# Editing a minibinder against a bacterial nucleotidyltransferase family protein

The starting design was a helical minibinder of 91 residues, modelled against a bacterial nucleotidyltransferase family protein.

Target: MTTVAIPSWNAQGAIPPINESSPTADRSPYRVALTDLVLRFSTTAERCRILDGLLRFRAELHRLGLTRGFQWLDGSFLEHIEALENRPPRDVDVVTFVDVPPSFQPNSRDLLFFDHDWVKQHFLVDSYLVELGLPPDELVALSAYWYSLWSHRRSQLWKGYLQITLSPDEDERARAHLPLNP

Starting design: MDSILDELEEEIKESVSEEAKKAFKLLIKLIKKMIKTAGSEKGRKEAEEAKKQIKKLLKEVDWSKFTDEDIAAFARGLYVVNELYPRAKRR

A model of the two together, with the target as the first chain:
Amino acid sequence: MTTVAIPSWNAQGAIPPINESSPTADRSPYRVALTDLVLRFSTTAERCRILDGLLRFRAELHRLGLTRGFQWLDGSFLEHIEALENRPPRDVDVVTFVDVPPSFQPNSRDLLFFDHDWVKQHFLVDSYLVELGLPPDELVALSAYWYSLWSHRRSQLWKGYLQITLSPDEDERARAHLPLNP
Amino acid sequence: MDSILDELEEEIKESVSEEAKKAFKLLIKLIKKMIKTAGSEKGRKEAEEAKKQIKKLLKEVDWSKFTDEDIAAFARGLYVVNELYPRAKRR
């Protein structure tokens, strides 16, 4: 899958819904490289902690055999929230669209990774999951729902958001670029 | 959505343990209620209550009474609840 550059924040501090300065006029959700996401948003200690959480959460999904699909990312993490509201972001919103393999077999301790509040507390990820194996009409309805929810602020400002692959292929490299890598 | 509920209800029939059956029945009840009340103020309150009941369930259930298949099915039910939460809560 071809990835594109992450658009700059617009005057409202948001990712634009259409990147008109791109030769291809890219439209949200922008398919971007995980490494580019980390490089672009690792600008403060608070943001680095959120990115570390995202990478650790992805690693847990990968350990469970959940490696095929993509993630949509949204929330104040993608905005210039420090300038807009004089505060750091607190988490990142993530919908994981995943092809669940027949071998999927979590143990009882792994059930917490499917509890929204537990994941938010321990990974700083506001996590939702959608199976790619749903009937096509259900999948279309869910993707439309999430697109509708994440393509604007509560104020109705039209904005964009990002997509990254679920594949583990870039994770080691992305983590190496994270400044707080202990 | 309906397809995952069908799978959960089938798991109740296949489960050998009463502990597992009780947990699945509660999970299915919460999911159905969230679907029924979605898009209303009642739906917002039901979503918050469902979250609390799920946390209590995760802490209190004796997971040794679950087969591996039961646990995988339960995980699927949990992410259905996650998916429904913003829809049921409705902003």
């Amino acid at each position: 899958m071809t990835t594109v550059a992450i658009p700059s924040w617009n005057a409202q501090g948001a990712i634009p819904p259409i990147n008109e300065s791109s030769p291809t006029a890219d439209r949200s959700p922008y398919r971007v490289a995980l490494t580019d996401l980390v490089l672009r948003f690792s600008t403060t200690a608070e943001r680095c902690r959120i990115l570390d959480g995202l990478l650790r959460f992805r690693a847990e999904l990968h350990r469970l055999g959940l490696t095929r699909g993509f993630q949509w990312l949204d929330g104040s993490f993608l905005e210039h929230i420090e300038a807009l509201e004089n505060r750091p972001p607190r988490d990142v919103d993530v919908v994981t669209f995943v092809d669940v393999p027949p071998s999927f077999q979590p143990n009882s301790r792994d059930l917490l990774f499917f509890d929204h509040d537990w994941v938010k507390q321990h990974f700083l990820v506001d996590s939702y999951l959608v199976e790619l194996g749903l009937p096509p009409d259900e999948l279309v309805a869910l993707s439309a729902y999430w697109y509708s929810l994440w393509s604007h602020r509560r104020s109705q400002l039209w904005k964009g958001y990002l997509q990254i692959t679920l594949s583990p292929d870039e994770d080691e490299r992305a983590r190496a670029h994270l400044p707080l890598n202990p | 959505m309906d397809s995952i509920l069908d799978e959960l209800e089938e798991e109740i029939k296949e489960s050998v343990s009463e502990e597992a059956k009780k947990a699945f029945k509660l999970l299915i009840k919460l999911i159905k209620k969230m679907i029924k009340t979605a898009g209303s103020e009642k739906g917002r309150k039901e979503a918050e209550e469902a979250k609390k009941q799920i946390k209590k369930l995760l802490k209190e259930v004796d997971w040794s009474k679950f087969t591996d298949e039961d646990i995988a099915a339960f995980a699927r039910g949990l992410y259905v609840v996650n998916e429904l939460y913003p829809r049921a809560k409705r902003r």

The binder's helix 4 formed most of the interface, running from target Q105 across L111 and F114 to Y145 and W146. Helix 3 and the following loop met target S108, L111, D115 and D117, while the binder's N-terminus reached target L134, P135 and E138.

All structures and binding outcomes here were computed, not measured. Each variant was built on the baseline, the best design up to that point, and compared with it.

## 1. K51G

K51G had essentially no effect on predicted binding. In helix 3, binder K51 had formed a salt bridge with target D117, and glycine made no steady contact. The bridge appeared dispensable, perhaps because binder K55 also paired with D117. The baseline was kept.

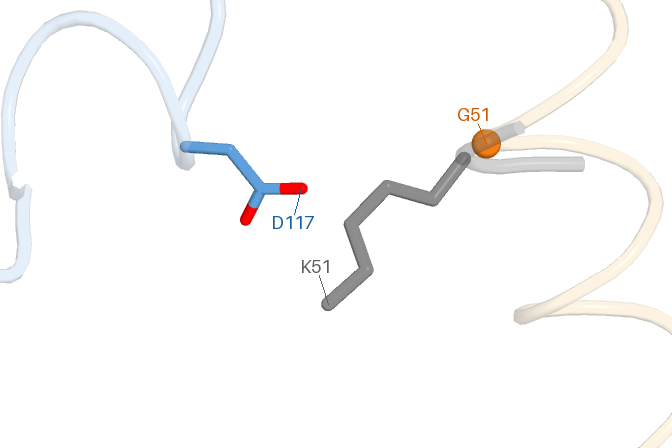
K51G beside target D117, with the old side chain gray, the new one orange and target residues blue, as in all close-ups. Only one of the repeated predictions is pictured each time, with dashes for its possible hydrogen bonds; the discussion ignores those that don't recur across predictions.

## 2. S3T/L58I/R91F

The S3T/L58I/R91F variant was predicted to be an impaired binder and was dropped. Binder S3 had packed against target P135, and L58 against target L111 and D115. Their β-branched replacements only grazed the target, suggesting a poorer fit. Terminal F91 made no steady contact, and binder D68 lost target Q105.

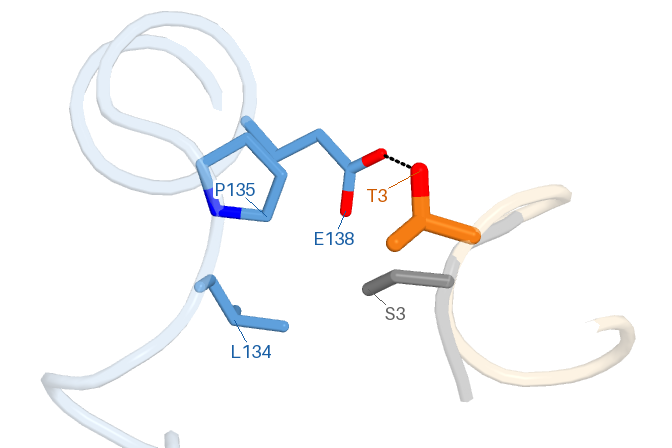
S3T with target L134, P135 and E138.

## 3. D68S/R76L/E83D

D68S/R76L/E83D seemed to diminish predicted affinity greatly, leaving no reliable pose. Along helix 4, binder D68 had met target Q105, R76 had paired with target E131, and E83 had rested on target L142. Leucine cannot form a salt bridge and aspartate has less reach than glutamate, but the individual costs were unresolved. The baseline stood.

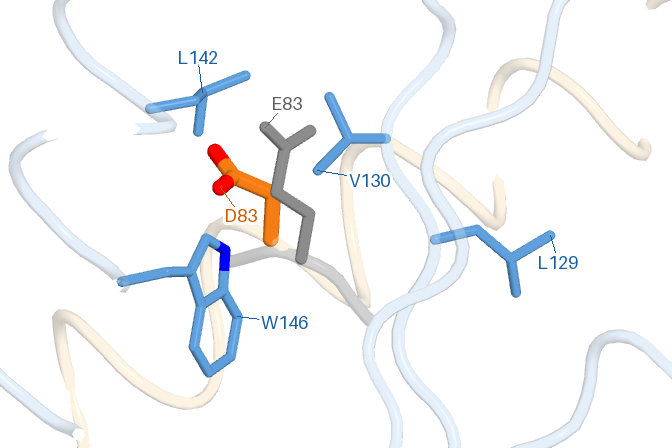
E83D with target L129, V130, L142 and W146.

## 4. R76F/L78I/Y79L

For the binder carrying R76F/L78I/Y79L, predicted association was strongly disfavored, and no edit was retained. The model could not place it with confidence. Binder L78 had packed on target L111 and F114, and Y79 on target F114, L129 and E131. Reshaping both while removing R76's charge may have disrupted the center of the interface.

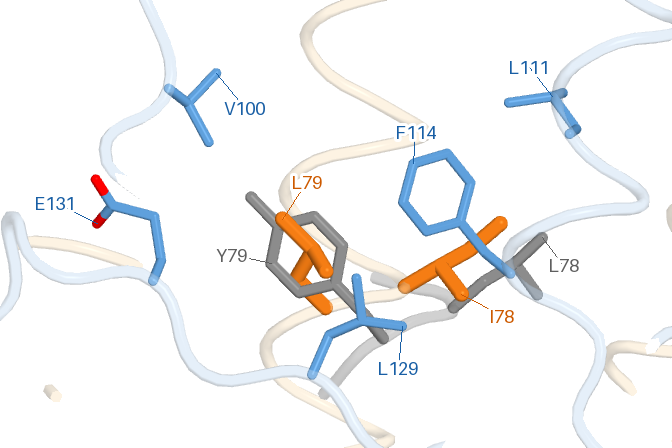
Y79L and L78I with target V100, L111, F114, L129 and E131.

## 5. I4V/K55L/W63I

With I4V/K55L/W63I, the predicted hold on the target loosened sharply, and no dependable complex emerged. Binder I4 had contacted target L134, K55 had paired with target D117, and the loop residue W63 had covered target S108 and L111. Lost nonpolar surface, lost charge or both could have been responsible. The variant was discarded.

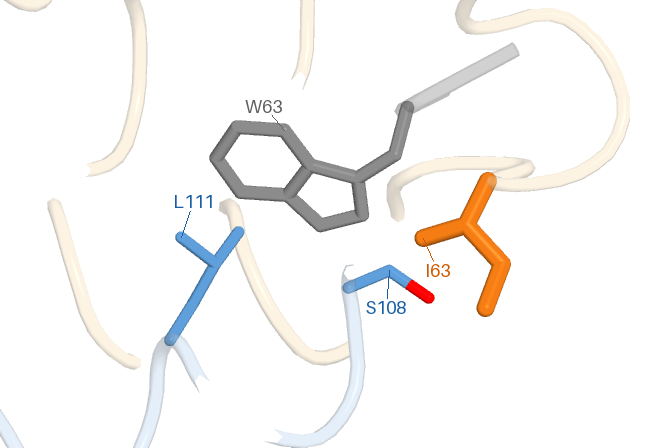
W63I with target S108 and L111.

## 6. A75F

A75F was highly unfavorable for predicted binding and was rejected. Binder A75, in helix 4, had sat against target F104 and F114, whereas the variant had no trustworthy pose. This lone edit suggested that the space beside those rings accommodated a methyl group but not another ring.

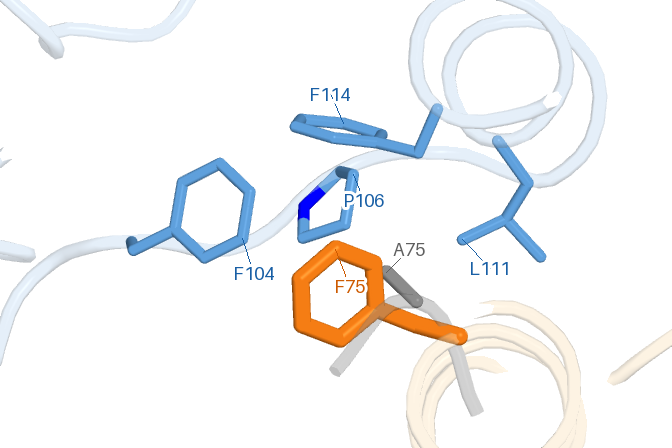
A75F with target F104, P106, L111 and F114.

## 7. L78Q

The L78Q variant was predicted to be an improved binder and became the baseline. Leucine at this helix 4 position had packed on target L111 and F114. Glutamine kept the F114 contact and hydrogen-bonded to the backbone of L111. Its amide probably satisfied a main-chain polar group that leucine could only cover.

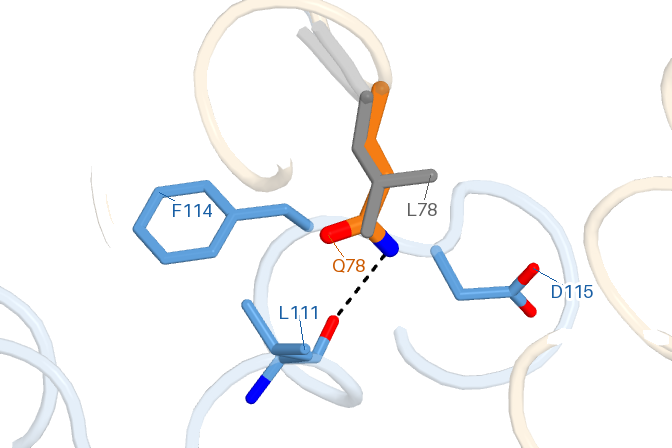
L78Q with target L111, F114 and D115.

## 8. M1I/R90A/R91Q

M1I/R90A/R91Q appeared to reduce predicted affinity severely, with no credible pose, and was set aside. Binder M1 had bonded to target E138 through its backbone, R90 had lain near the like-charged target R154, and R91 had lacked a steady partner. These peripheral contacts did not explain so large a loss.

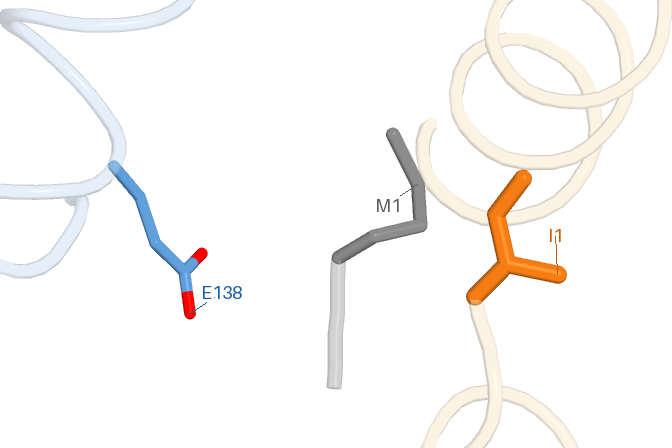
M1I near target E138, with the variant laid onto the earlier design's pose.

## 9. V81I

For the binder carrying V81I, predicted association was less favorable, so valine stayed. Neither side chain at this helix 4 position steadily touched the target. Binder L58 lost target D115, while binder R91 paired with target E79 and E85 and approached target R87. The extra bulk may have acted indirectly, but the contacts gave no clear cause.

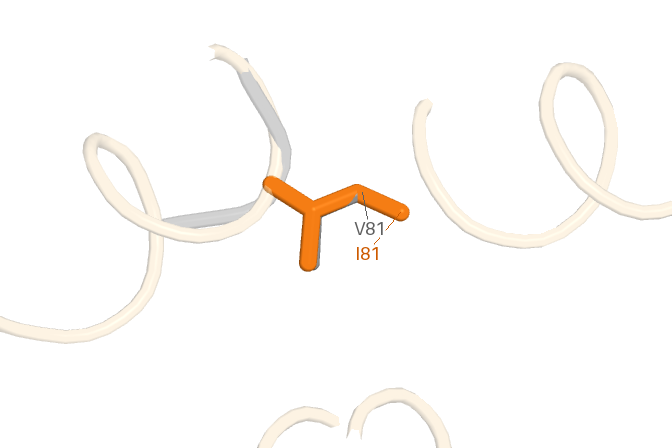
V81I, with no target residue close enough to be drawn.

## 10. D68E/I71K/A72I

With D68E/I71K/A72I, the modelled hold weakened drastically and the pose became uncertain. Near the start of helix 4, binder I71 had nestled against target P106, N107, S108 and L111, while A72 had only brushed the target's 104–106 loop. Burying a lysine at 71 was a plausible cost, although the other edits could have contributed. The baseline was unchanged.

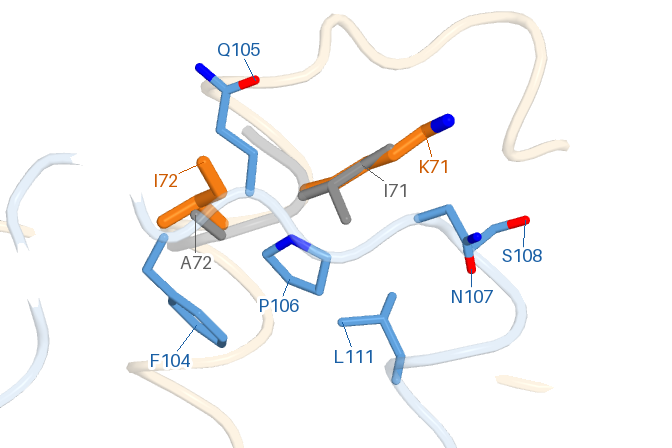
I71K and A72I with target F104, Q105, P106, N107, S108 and L111.

## 11. S3K/W63Y/E69L

S3K/W63Y/E69L proved very unfavorable in the prediction, gave no convincing pose and was not kept. Binder S3 had packed on target P135 and hydrogen-bonded to E138, an arrangement that a long lysine might not reproduce. Tyrosine offered less surface than W63 for target S108 and L111, while binder E69 had scarcely reached target Q105. No single cause could be assigned.

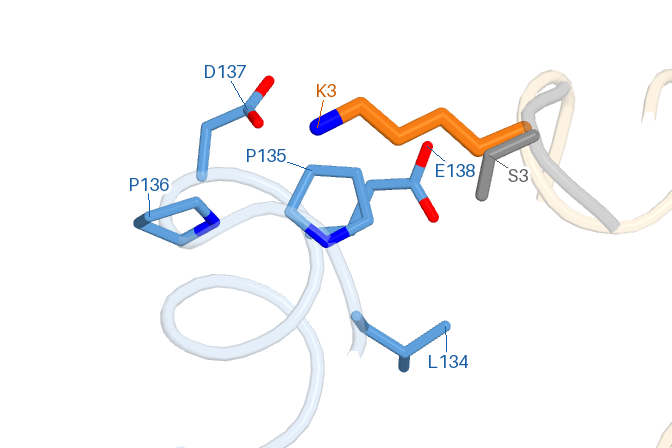
S3K near target L134, P135, P136, D137 and E138, with the variant laid onto the earlier design's pose.

## 12. A72K/Y79F/P86H

The A72K/Y79F/P86H variant was predicted to be a much improved binder and became the baseline. Binder K72 reached further than alanine, packing on target F104 and hydrogen-bonding to the backbone of P102. F79 kept tyrosine's packing but gave up its hydrogen bond to target E131.

Binder P86 had touched target Y128 and W146. Histidine extended that packing to Y145 and L149 and hydrogen-bonded to Y145, while binder R87 lost its backbone bond to that tyrosine. A polar ring seemed suited to this aromatic patch, and removing proline may have steadied helix 4, but no edit could be credited alone.

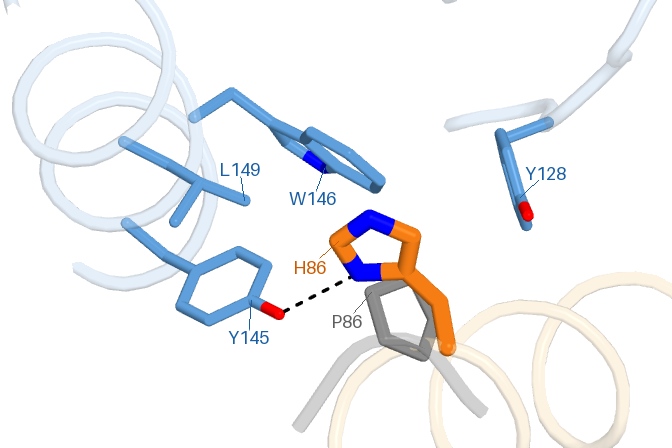
P86H with target Y128, Y145, W146 and L149.

## 13. L26I

L26I seemed to leave predicted affinity intact. This binder position lay in helix 2 and made no steady target contact with either side chain, consistent with a conservative exchange away from the interface. The baseline kept leucine.

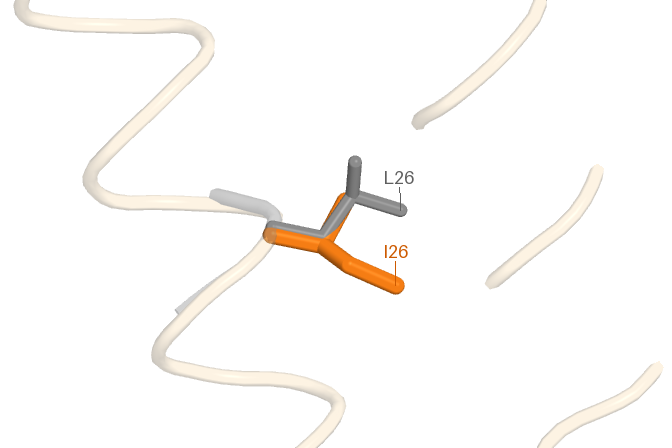
L26I, with no target residue near enough to be drawn.

## 14. I54V/R87M/K89M

For the binder carrying I54V/R87M/K89M, predicted association was favored over the baseline, and all these edits were carried forward. Binder M87 packed on target Y145 as arginine had, offering the ring an uncharged, flexible partner. Positions 54 and 89 stayed off the interface. Elsewhere, binder K55 gained a salt bridge with target D115, and K72 bonded to the backbone of target F104. The source of the gain was not isolated.

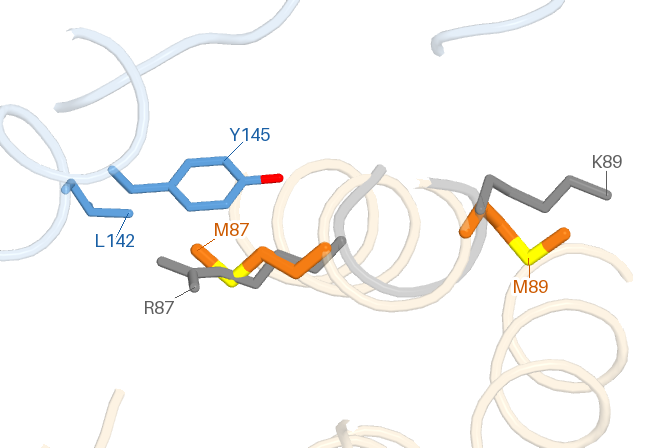
R87M and K89M with target L142 and Y145.

## 15. L58V/Q78L/N82D

With L58V/Q78L/N82D, the predicted hold slackened, and the baseline was retained. Binder V58 no longer reached target L111 or D115, and L78 forfeited the backbone bond to target L111. D82 traded asparagine's bond to the target F114 backbone for one to H116, but brought negative charge near target D115, whose salt bridge with binder K55 disappeared. Each change offered a plausible penalty.

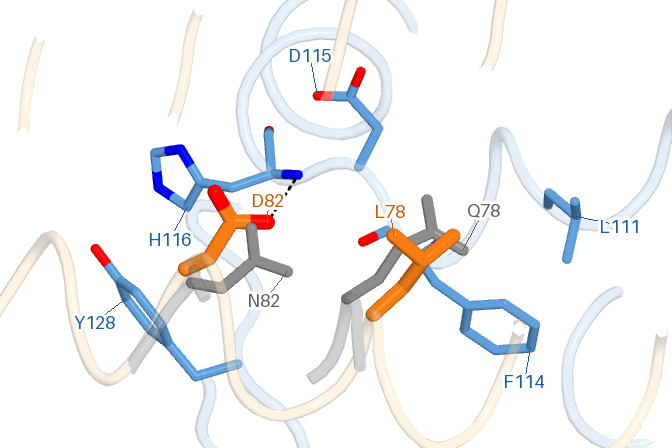
N82D and Q78L with target L111, F114, D115, H116 and Y128.

## 16. I28A/D68P/V80A

I28A/D68P/V80A made little difference to predicted binding and was not adopted. Binder positions 28 and 80 had no steady target contacts before or after. P68 preserved both the packing and the hydrogen bond with target Q105, probably because that bond used the binder's backbone and needed no carboxylate.

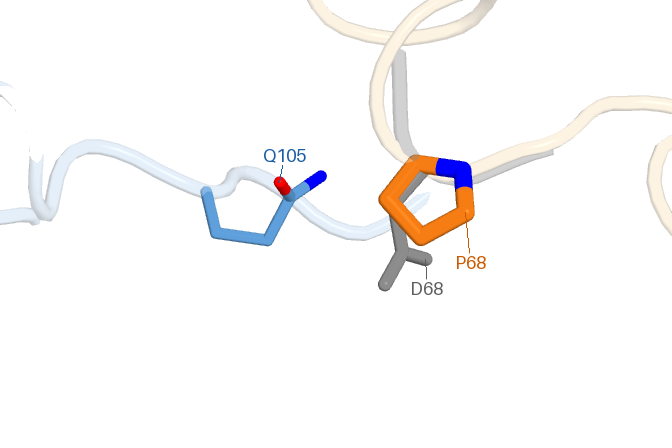
D68P with target Q105.

## 17. W63Y/H86E/R90F

The W63Y/H86E/R90F variant was predicted to be a badly impaired binder and was rejected. Binder Y63 still met target S108 and L111, and F90 added target R154 to the L149 contact. E86 hydrogen-bonded to target Y128 but lost Y145, and binder K55 lost its bridge to target D115. A carboxylate may have suited the aromatic patch poorly, although the contacts only partly explained the size of the drop.

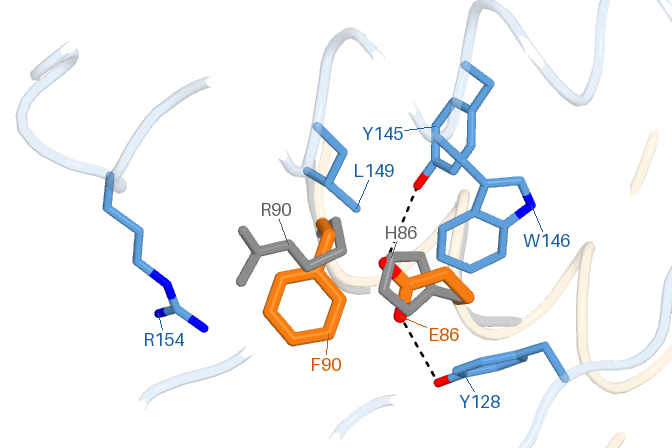
H86E and R90F with target Y128, Y145, W146, L149 and R154.

## What the target favored

The best design was variant 14, carrying I54V/A72K/L78Q/Y79F/P86H/R87M/K89M. It was predicted to bind far better than the start, with a confidently modelled interface.

Final design: MDSILDELEEEIKESVSEEAKKAFKLLIKLIKKMIKTAGSEKGRKEAEEAKKQVKKLLKEVDWSKFTDEDIKAFARGQFVVNELYHMAMRR

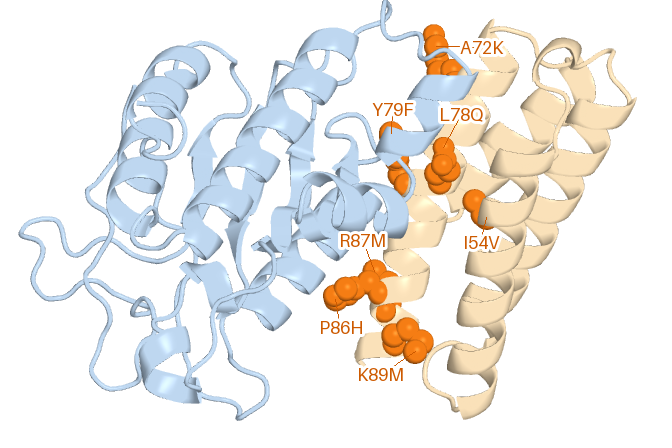
The final complex, with the target pale blue, the binder pale orange and side chains differing from the start as orange spheres.

The predictions favored a binder whose helix 4 combined close packing with hydrogen bonds to the target's backbone. The clearest evidence came from single edits: small alanine at binder position 75, against target F114, and glutamine at 78, bonding to target L111.

Support for the other positions came from contacts and combined edits. The predictions favored nonpolar I71, L58 and W63 around target L111, a long lysine at 72 beside target F104, an aromatic ring at 79 over target F114 and L129, and neutral N82 at the F114 backbone. Binder H86 and M87 suited the aromatic patch around target Y145. Positive charges at binder 55 and 76 complemented target D115, D117 and E131, and small polar S3 fitted beside target E138. The charges at binder 51 and 68 appeared dispensable.

The predictions argued most directly against added bulk at binder 75 and, less strongly, 81. More tentatively, they disfavored charge at 71, acids at 82 and 86, β-branched residues at 58, and smaller replacements for W63.